# Mutating an antibody against an adhesin regulatory protein

A tyrosine in a loop, the only aromatic residue of the site, lay among charged and small hydrophobic side chains from neighbouring helices. It belonged to the target, an adhesin biosynthesis transcription regulatory protein from Gammaproteobacteria, and the binder was an antibody Fv. All structures and outcomes here were computed predictions, and real binding may differ.

Target sequence: MRNLIQGGESVARFKLLLQLTKISSEGVQDALQDYLCKGYSDTASAALNGVQLSNFNRALHKLNDVAAIIEQIKDLDWQHLKSVK

Starting antibody: VH: EVQLVQSGAEVKKPGESLKISCKGSGYTFTDEVFGWVRQMPGKGLEWMGIIAPIDGKTRYSPSFQGQVTISADKSITTAYLQWSSLKASDTAMYYCARIEFSSSGVLFALWGQGTLVTVSS VL: DIVMTQTPLSSPVTLGQPASISCRSSQSLLVGGGIYGLSWLQQRPGQPPRLLIYEASKRFSGVPDRFSGSGAGTDFTLKISRVEAEDVGVYYCMQSLNTPYTFGGGTKVEIK

In silico complex, binder last:
Amino acid sequence: MRNLIQGGESVARFKLLLQLTKISSEGVQDALQDYLCKGYSDTASAALNGVQLSNFNRALHKLNDVAAIIEQIKDLDWQHLKSVK
Amino acid sequence: EVQLVQSGAEVKKPGESLKISCKGSGYTFTDEVFGWVRQMPGKGLEWMGIIAPIDGKTRYSPSFQGQVTISADKSITTAYLQWSSLKASDTAMYYCARIEFSSSGVLFALWGQGTLVTVSS
Amino acid sequence: DIVMTQTPLSSPVTLGQPASISCRSSQSLLVGGGIYGLSWLQQRPGQPPRLLIYEASKRFSGVPDRFSGSGAGTDFTLKISRVEAEDVGVYYCMQSLNTPYTFGGGTKVEIK
Repeated sequence: MRNLIQGGESVARFKLLLQLTKISSEGVQDALQDYLCKGYSDTASAALNGVQLSNFNRALHKLNDVAAIIEQIKDLDWQHLKSVK
Repeated sequence: EVQLVQSGAEVKKPGESLKISCKGSGYTFTDEVFGWVRQMPGKGLEWMGIIAPIDGKTRYSPSFQGQVTISADKSITTAYLQWSSLKASDTAMYYCARIEFSSSGVLFALWGQGTLVTVSS
Repeated sequence: DIVMTQTPLSSPVTLGQPASISCRSSQSLLVGGGIYGLSWLQQRPGQPPRLLIYEASKRFSGVPDRFSGSGAGTDFTLKISRVEAEDVGVYYCMQSLNTPYTFGGGTKVEIK
């Protein structure tokens, strides 16, 4: 189980995770990128992008849910790979 | 000890440009953010905007968007507030503040001594 | 924009007596988890503002325990249990929930 952490994501991985959500606000997307990729704090990310912290936190929870599903898929893929031949 | 030291008082005429500064003493963290606050004579406090010196990203209050420029030089931990053409209504005390961030919100924790700007015809 | 309304405008108090300052916001300042984006600042005559209280009720480092904050939602109070001469000044509430950050109009505390 993996929670996404401040500054812990590449931009490429972040954008893939974002595609698996319905998050459409550019301000929220930019705040998430500042937090996850540039390592700004959650409050700085929200403030600099003009986003309410509650909206930012809700969006981050959605990304954490997606990341958790991705880890489950990776676990199943690893089990499948070990069973091939 | 961390302190914010602002540039000295300014007496200007309308139409002149001005750049005032706010220098932090001590170490700068990557998420350090500076804010500017205006206090007109005999009035309360007004938030003008914030800047992250690490990449220069700014957020302005709508009342000040396009009226001032906020900038920073991260190598010397200094934030700036700049006017291209001063007006008499810009006469005020200008404070910088270092903003601290926590999971609970922003804090205007450390304040500079203020820079008095007087603009008179 | 979140409107912050302070009362009273002026609070003359006798030295050693309590003072109480109210702040009301036009919308809830709840950040989450019972935490509110509400601060109290003190501005002594001729000095910059100084942070006293954050998260509605937490004293900032170096602030005497005679200062206390309380409140929730949209209604907040700063109390000074025993006013001292050094407490003269203007007190501001400030919301940090949303940009633009906004301040109350200030309450002047003075010794009568």

H: and L: mark the antibody's heavy and light chains, and residues without a prefix are the target's. Numbering is sequential along each chain.

At the start, CDR-H2 supplied most of the interface. H:Ile50, H:Ala52 and H:Ile54 covered a patch formed by Tyr40, Ala47 and Leu48, while H:Asp55 and H:Lys57 made salt bridges to Lys38 and Asp34, respectively. Each design was built on the current lead and compared with it, and mutations were kept only when they ranked higher.

## H:Phe29Asp

H:Phe29Asp left the ranking about the same. Neither side chain at this CDR-H1 position made lasting contact with the target, which may be why so drastic a change in chemistry mattered so little.

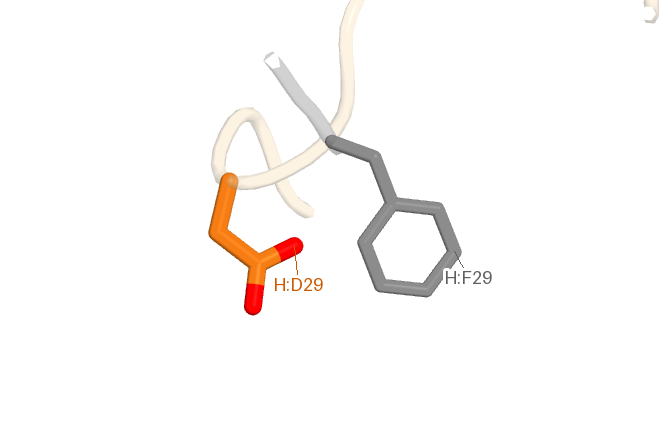
H:Phe29Asp, with the old side chain gray and the new one orange; target residues, blue in other close-ups, were too distant to draw. Here and below, any dashes link polar atoms that lie close in one sampled model; some don't hold up in repeat predictions, and the text doesn't count them.

## H:Phe101Met

Computed binding held steady with H:Phe101Met. In CDR-H3, the ring had rested on Thr43 and Ala44. The flexible methionine lay along Ser41, Asp42 and Thr43, and H:Val106 also reached Thr43, apparently an even trade.

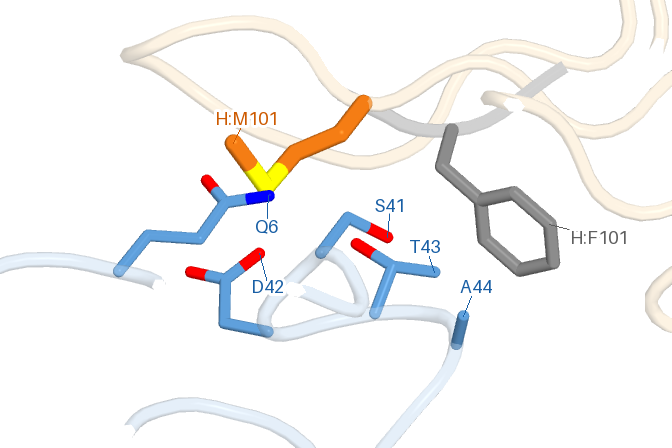
H:Phe101Met beside Gln6, Ser41, Asp42, Thr43 and Ala44.

## H:Phe101Ile/L:Thr99Asn

The H:Phe101Ile/L:Thr99Asn design ranked lower. Beforehand, H:Phe101 had covered Thr43 and Ala44, and L:Thr99 had grazed Ala47 and Gly50; afterwards, the antibody could not be placed reliably. Branched isoleucine may have fitted less well than phenylalanine or methionine, but the light-chain mutation could equally have been responsible.

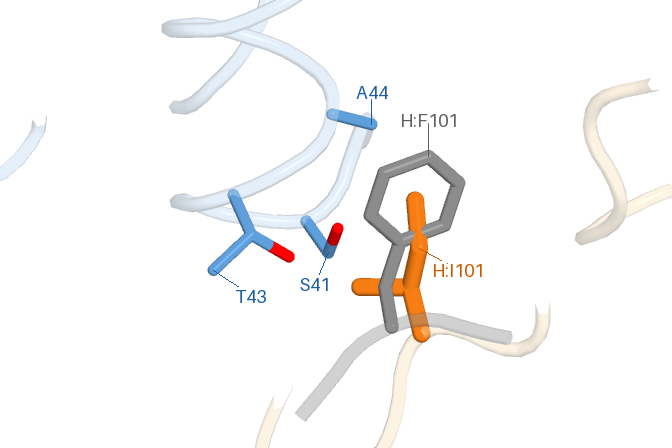
H:Phe101Ile, overlaid on the earlier design's pose, near Ser41, Thr43 and Ala44.

## H:Arg59Glu/H:Ser102Asp

With H:Arg59Glu/H:Ser102Asp, computed binding went down. The arginine had stretched across Leu48, Asn49 and Gly50, and the serine had brushed Thr43. No dependable pose emerged to show new contacts. Added negative charge may have suited a site bearing Asp34 and Asp42 poorly, though neither mutation was tested alone.

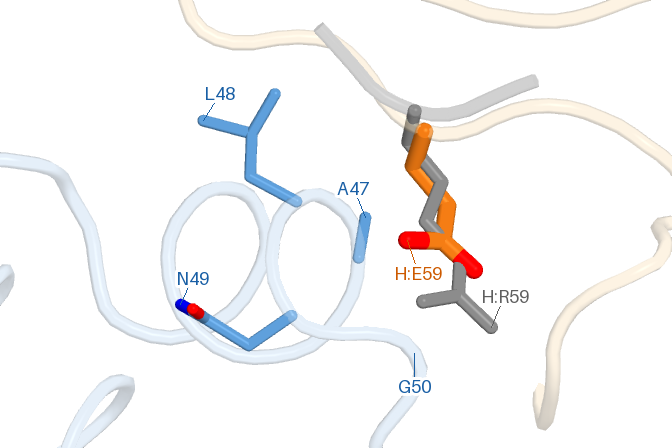
H:Arg59Glu with Ala47, Leu48, Asn49 and Gly50.

## H:Asp31Gly

H:Asp31Gly made no appreciable difference to the ranking. The aspartate had only skimmed Gln6, Gly39 and Ser41, so glycine, which held no contact, probably gave up little. The starting antibody remained the current lead.

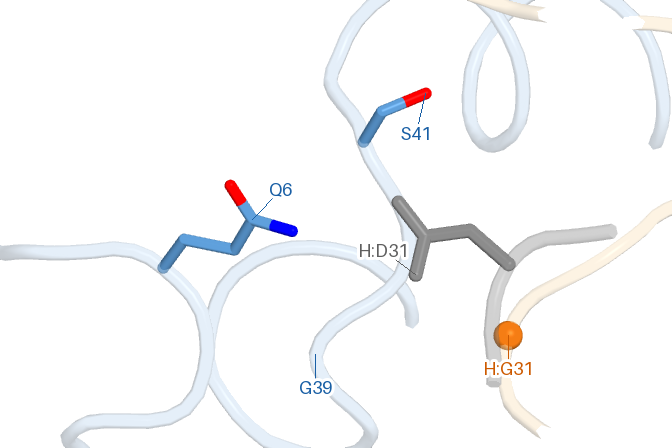
H:Asp31Gly near Gln6, Gly39 and Ser41.

## H:Ser104Lys/L:Asn98Ile

H:Ser104Lys/L:Asn98Ile ranked higher and became the current lead. In CDR-L3, asparagine had met only Gln52, whereas isoleucine spread over Gly50, Val51 and Gln52. H:Phe101 also gained Ala47. Neither residue at H:104 engaged the target steadily, so better nonpolar packing by the isoleucine was a plausible explanation, although the paired mutations left the credit unsettled.

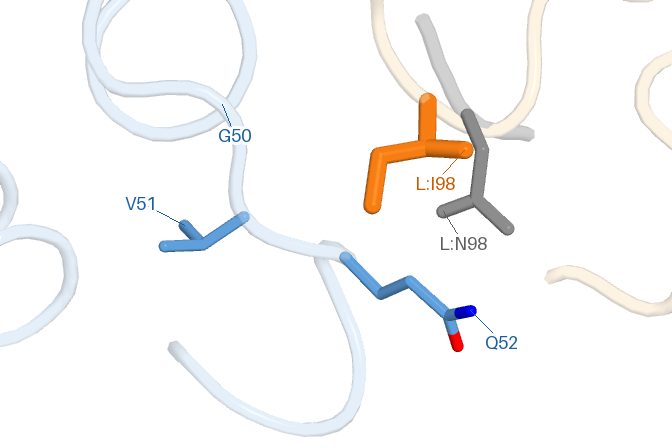
L:Asn98Ile against Gly50, Val51 and Gln52.

## H:Ser102Thr/H:Gly105Ser

Computed binding went up with H:Ser102Thr/H:Gly105Ser, and both were carried forward. The contacts did not explain why. H:102 kept its backbone hydrogen bond to Thr43, and H:105 still only grazed that residue, while H:Phe101 lost Ala47 and L:Ile98 lost Gly50. Both replacements restrict backbone freedom, so they may have steadied CDR-H3.

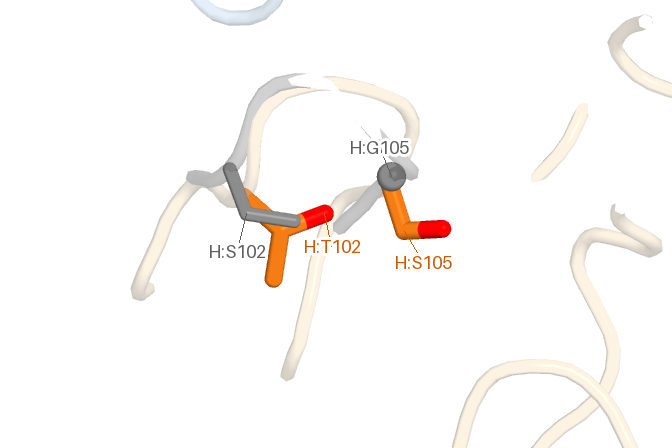
H:Ser102Thr/H:Gly105Ser, with no target residue near enough to draw.

## H:Val33Ile

H:Val33Ile lowered the ranking. Valine had made no steady contact from this CDR-H1 position, and the longer isoleucine reached Leu48. That new hydrophobic contact did not account for the drop; perhaps the added bulk crowded its surroundings.

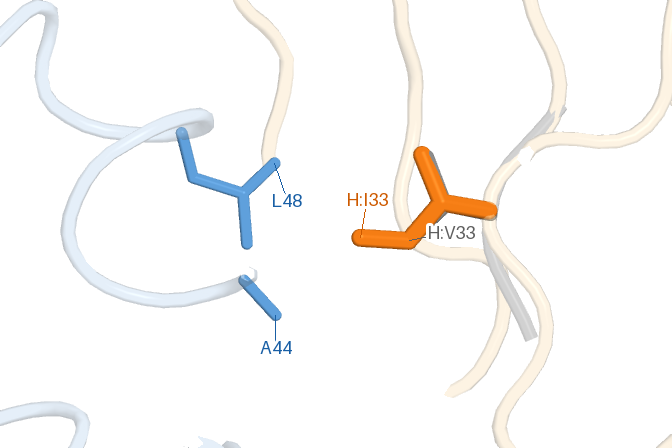
H:Val33Ile beside Ala44 and Leu48.

## H:Lys57Met/H:Arg59Phe

H:Lys57Met/H:Arg59Phe sent computed binding sharply down. Methionine still lay against Asp34 and Leu48, but could form neither lysine's salt bridge to Asp34 nor its hydrogen bond to Asn49. Phenylalanine covered the same residues as arginine had. Elsewhere, H:Phe101 regained Ala47 and L:Val31 lost Leu53. The missing polar bonds were a likely cause, though the loss of arginine's charge could have contributed.

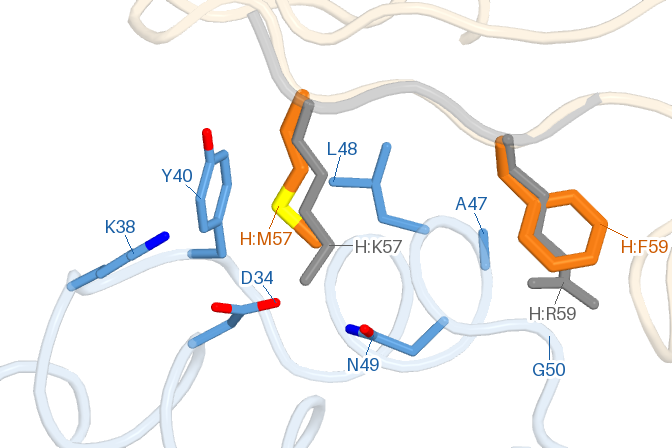
H:Lys57Met/H:Arg59Phe among target residues including Asp34, Leu48, Asn49 and Gly50.

## H:Ile99Leu

The H:Ile99Leu design ranked higher and took over as the current lead. Neither isomer, at the base of CDR-H3, held any contact with the target, but H:Val33 now met Leu48. Moving the side chain's branch point may have adjusted how the antibody's loops sat together.

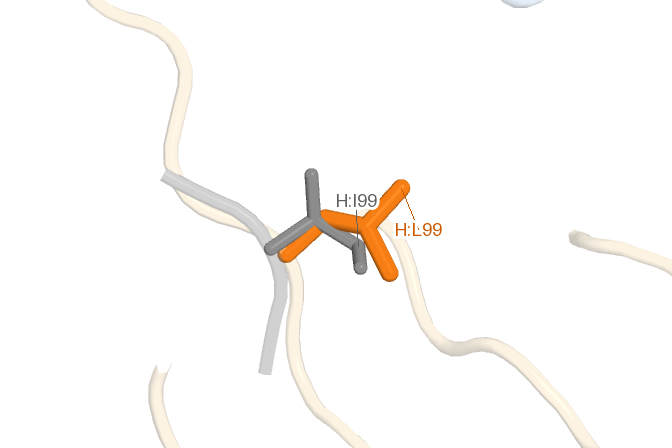
H:Ile99Leu, with no target residue within drawing distance.

## H:Val33Ile alongside H:Leu99

Repeated on this background, H:Val33Ile ranked far lower. Valine already touched Leu48; isoleucine kept that contact and added Ala44. However, packing was lost between H:Thr30 and Tyr40, H:Asp31 and Ser41, and H:Lys57 and Asp34. The extra carbon seemed to act as a wedge, gaining contact locally at its neighbours' expense.

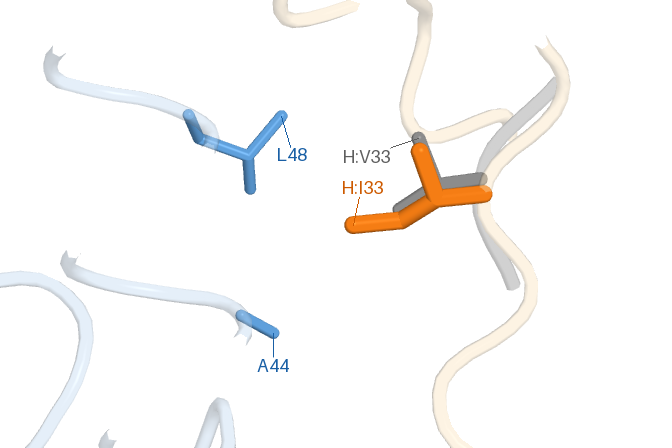
H:Val33Ile in the H:Leu99 background, with Ala44 and Leu48.

## H:Thr30Ala/H:Lys104Ser

Computed binding fell with H:Thr30Ala/H:Lys104Ser. Threonine had leaned on Tyr40, while the smaller alanine only brushed Gly39 and Tyr40. At H:104, lysine and serine alike skimmed Thr43 and Leu53. Reduced cover of the tyrosine was the visible change, but removing the positive charge may also have mattered.

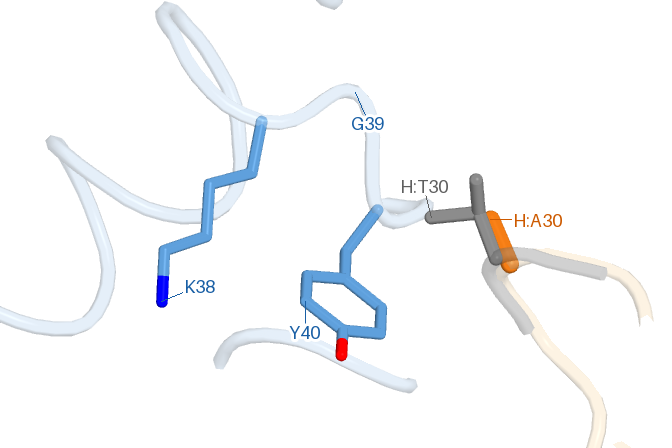
H:Thr30Ala near Lys38, Gly39 and Tyr40.

## H:Ser105Gly

The reversion H:Ser105Gly ranked far lower, showing that this serine mattered in its own right. Both residues made only glancing contact with Thr43. With glycine, H:Ile50 and H:Phe101 met Ala47 and L:Thr99 hydrogen-bonded to its backbone, while H:Thr30 lost Tyr40. A looser CDR-H3 may have let the antibody settle into a less favourable position.

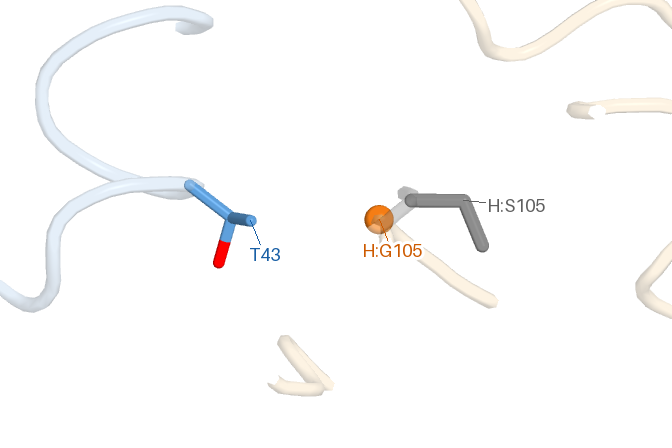
H:Ser105Gly beside Thr43.

## H:Thr28Ile

After H:Thr28Ile, computed binding went down. Neither residue engaged the target steadily, yet H:Thr30 lost its packing against Tyr40, as did H:Asp31 against Ser41. Replacing a small polar side chain with a larger nonpolar one may have shifted CDR-H1.

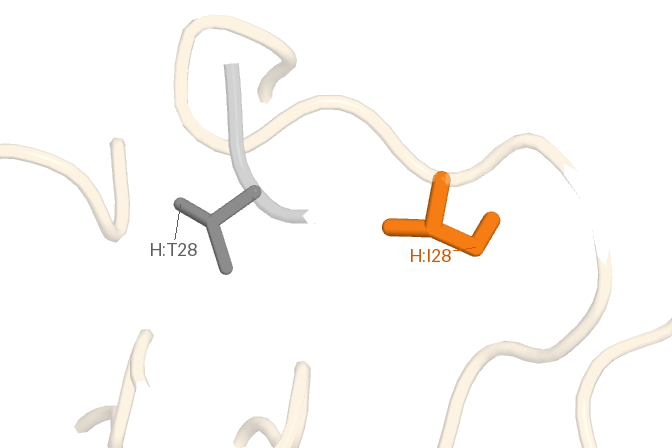
H:Thr28Ile, with the old binder overlaid on the new pose and no target residue close enough to draw.

## H:Lys57Tyr/L:Ile98Asn

H:Lys57Tyr/L:Ile98Asn ranked much lower, and its placement was too uncertain to read contacts from. The mutations removed both the lysine that had bonded to Asp34 and Asn49 and the isoleucine that had spanned Gly50, Val51 and Gln52. Tyrosine cannot replace a salt bridge and asparagine offers less nonpolar surface, so either could have contributed.

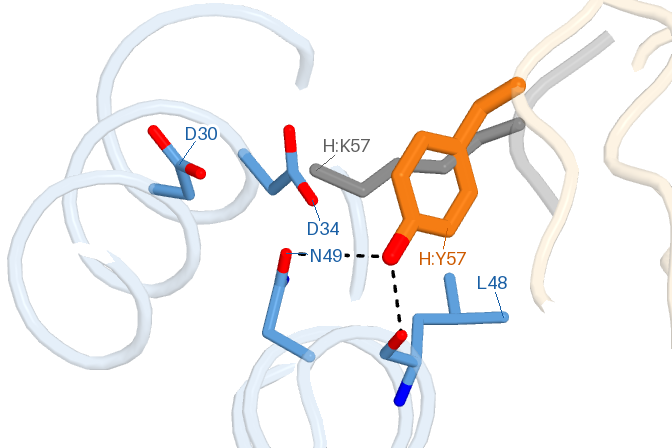
H:Lys57Tyr with Asp30, Asp34, Leu48 and Asn49.

## The resulting antibody

The best design was the one reached with H:Ile99Leu. It carried H:Ile99Leu/H:Ser102Thr/H:Ser104Lys/H:Gly105Ser/L:Asn98Ile, ranked far higher than the start and had a confidently predicted interface.

Final sequence: VH: EVQLVQSGAEVKKPGESLKISCKGSGYTFTDEVFGWVRQMPGKGLEWMGIIAPIDGKTRYSPSFQGQVTISADKSITTAYLQWSSLKASDTAMYYCARLEFTSKSVLFALWGQGTLVTVSS VL: DIVMTQTPLSSPVTLGQPASISCRSSQSLLVGGGIYGLSWLQQRPGQPPRLLIYEASKRFSGVPDRFSGSGAGTDFTLKISRVEAEDVGVYYCMQSLITPYTFGGGTKVEIK

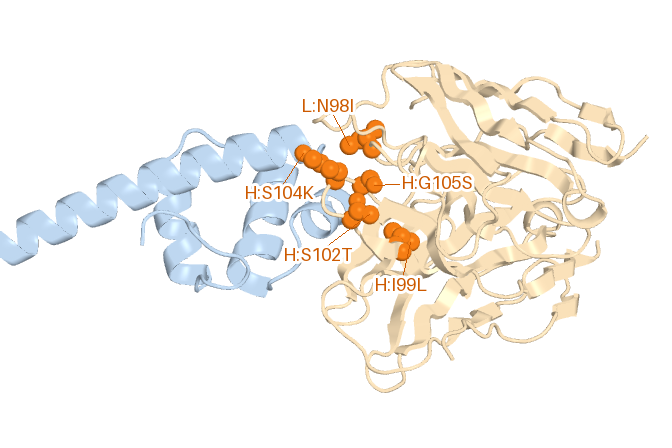
The final complex, with the target pale blue, the binder pale orange and side chains that differ from the start as orange spheres.

## What this target wanted from a binder

The predictions favoured close cover of Tyr40 and Leu48 by modestly sized side chains: H:Thr30, H:Val33, H:Ile50 and H:Ala52. Complementary charges bordered that patch, with H:Asp55 bonding to Lys38 and Tyr40, and H:Lys57 to Asp34 and Asn49. H:Arg59 lay over Asn49 and Gly50, and nonpolar L:Ile98 continued along the loop to Gln52. Near Thr43, H:101 accepted phenylalanine or methionine. Away from close contact, leucine was preferred at H:99 and serine at H:105, probably for their effects on loop shape.

The predictions disfavoured isoleucine at H:33 or H:28 and glycine at H:105. Less certainly, since the evidence came from paired mutations, they also argued against shrinking H:Thr30 or removing the positive charges at H:57 and H:59. New contacts did not pay off when the packing around Tyr40 was lost along the way.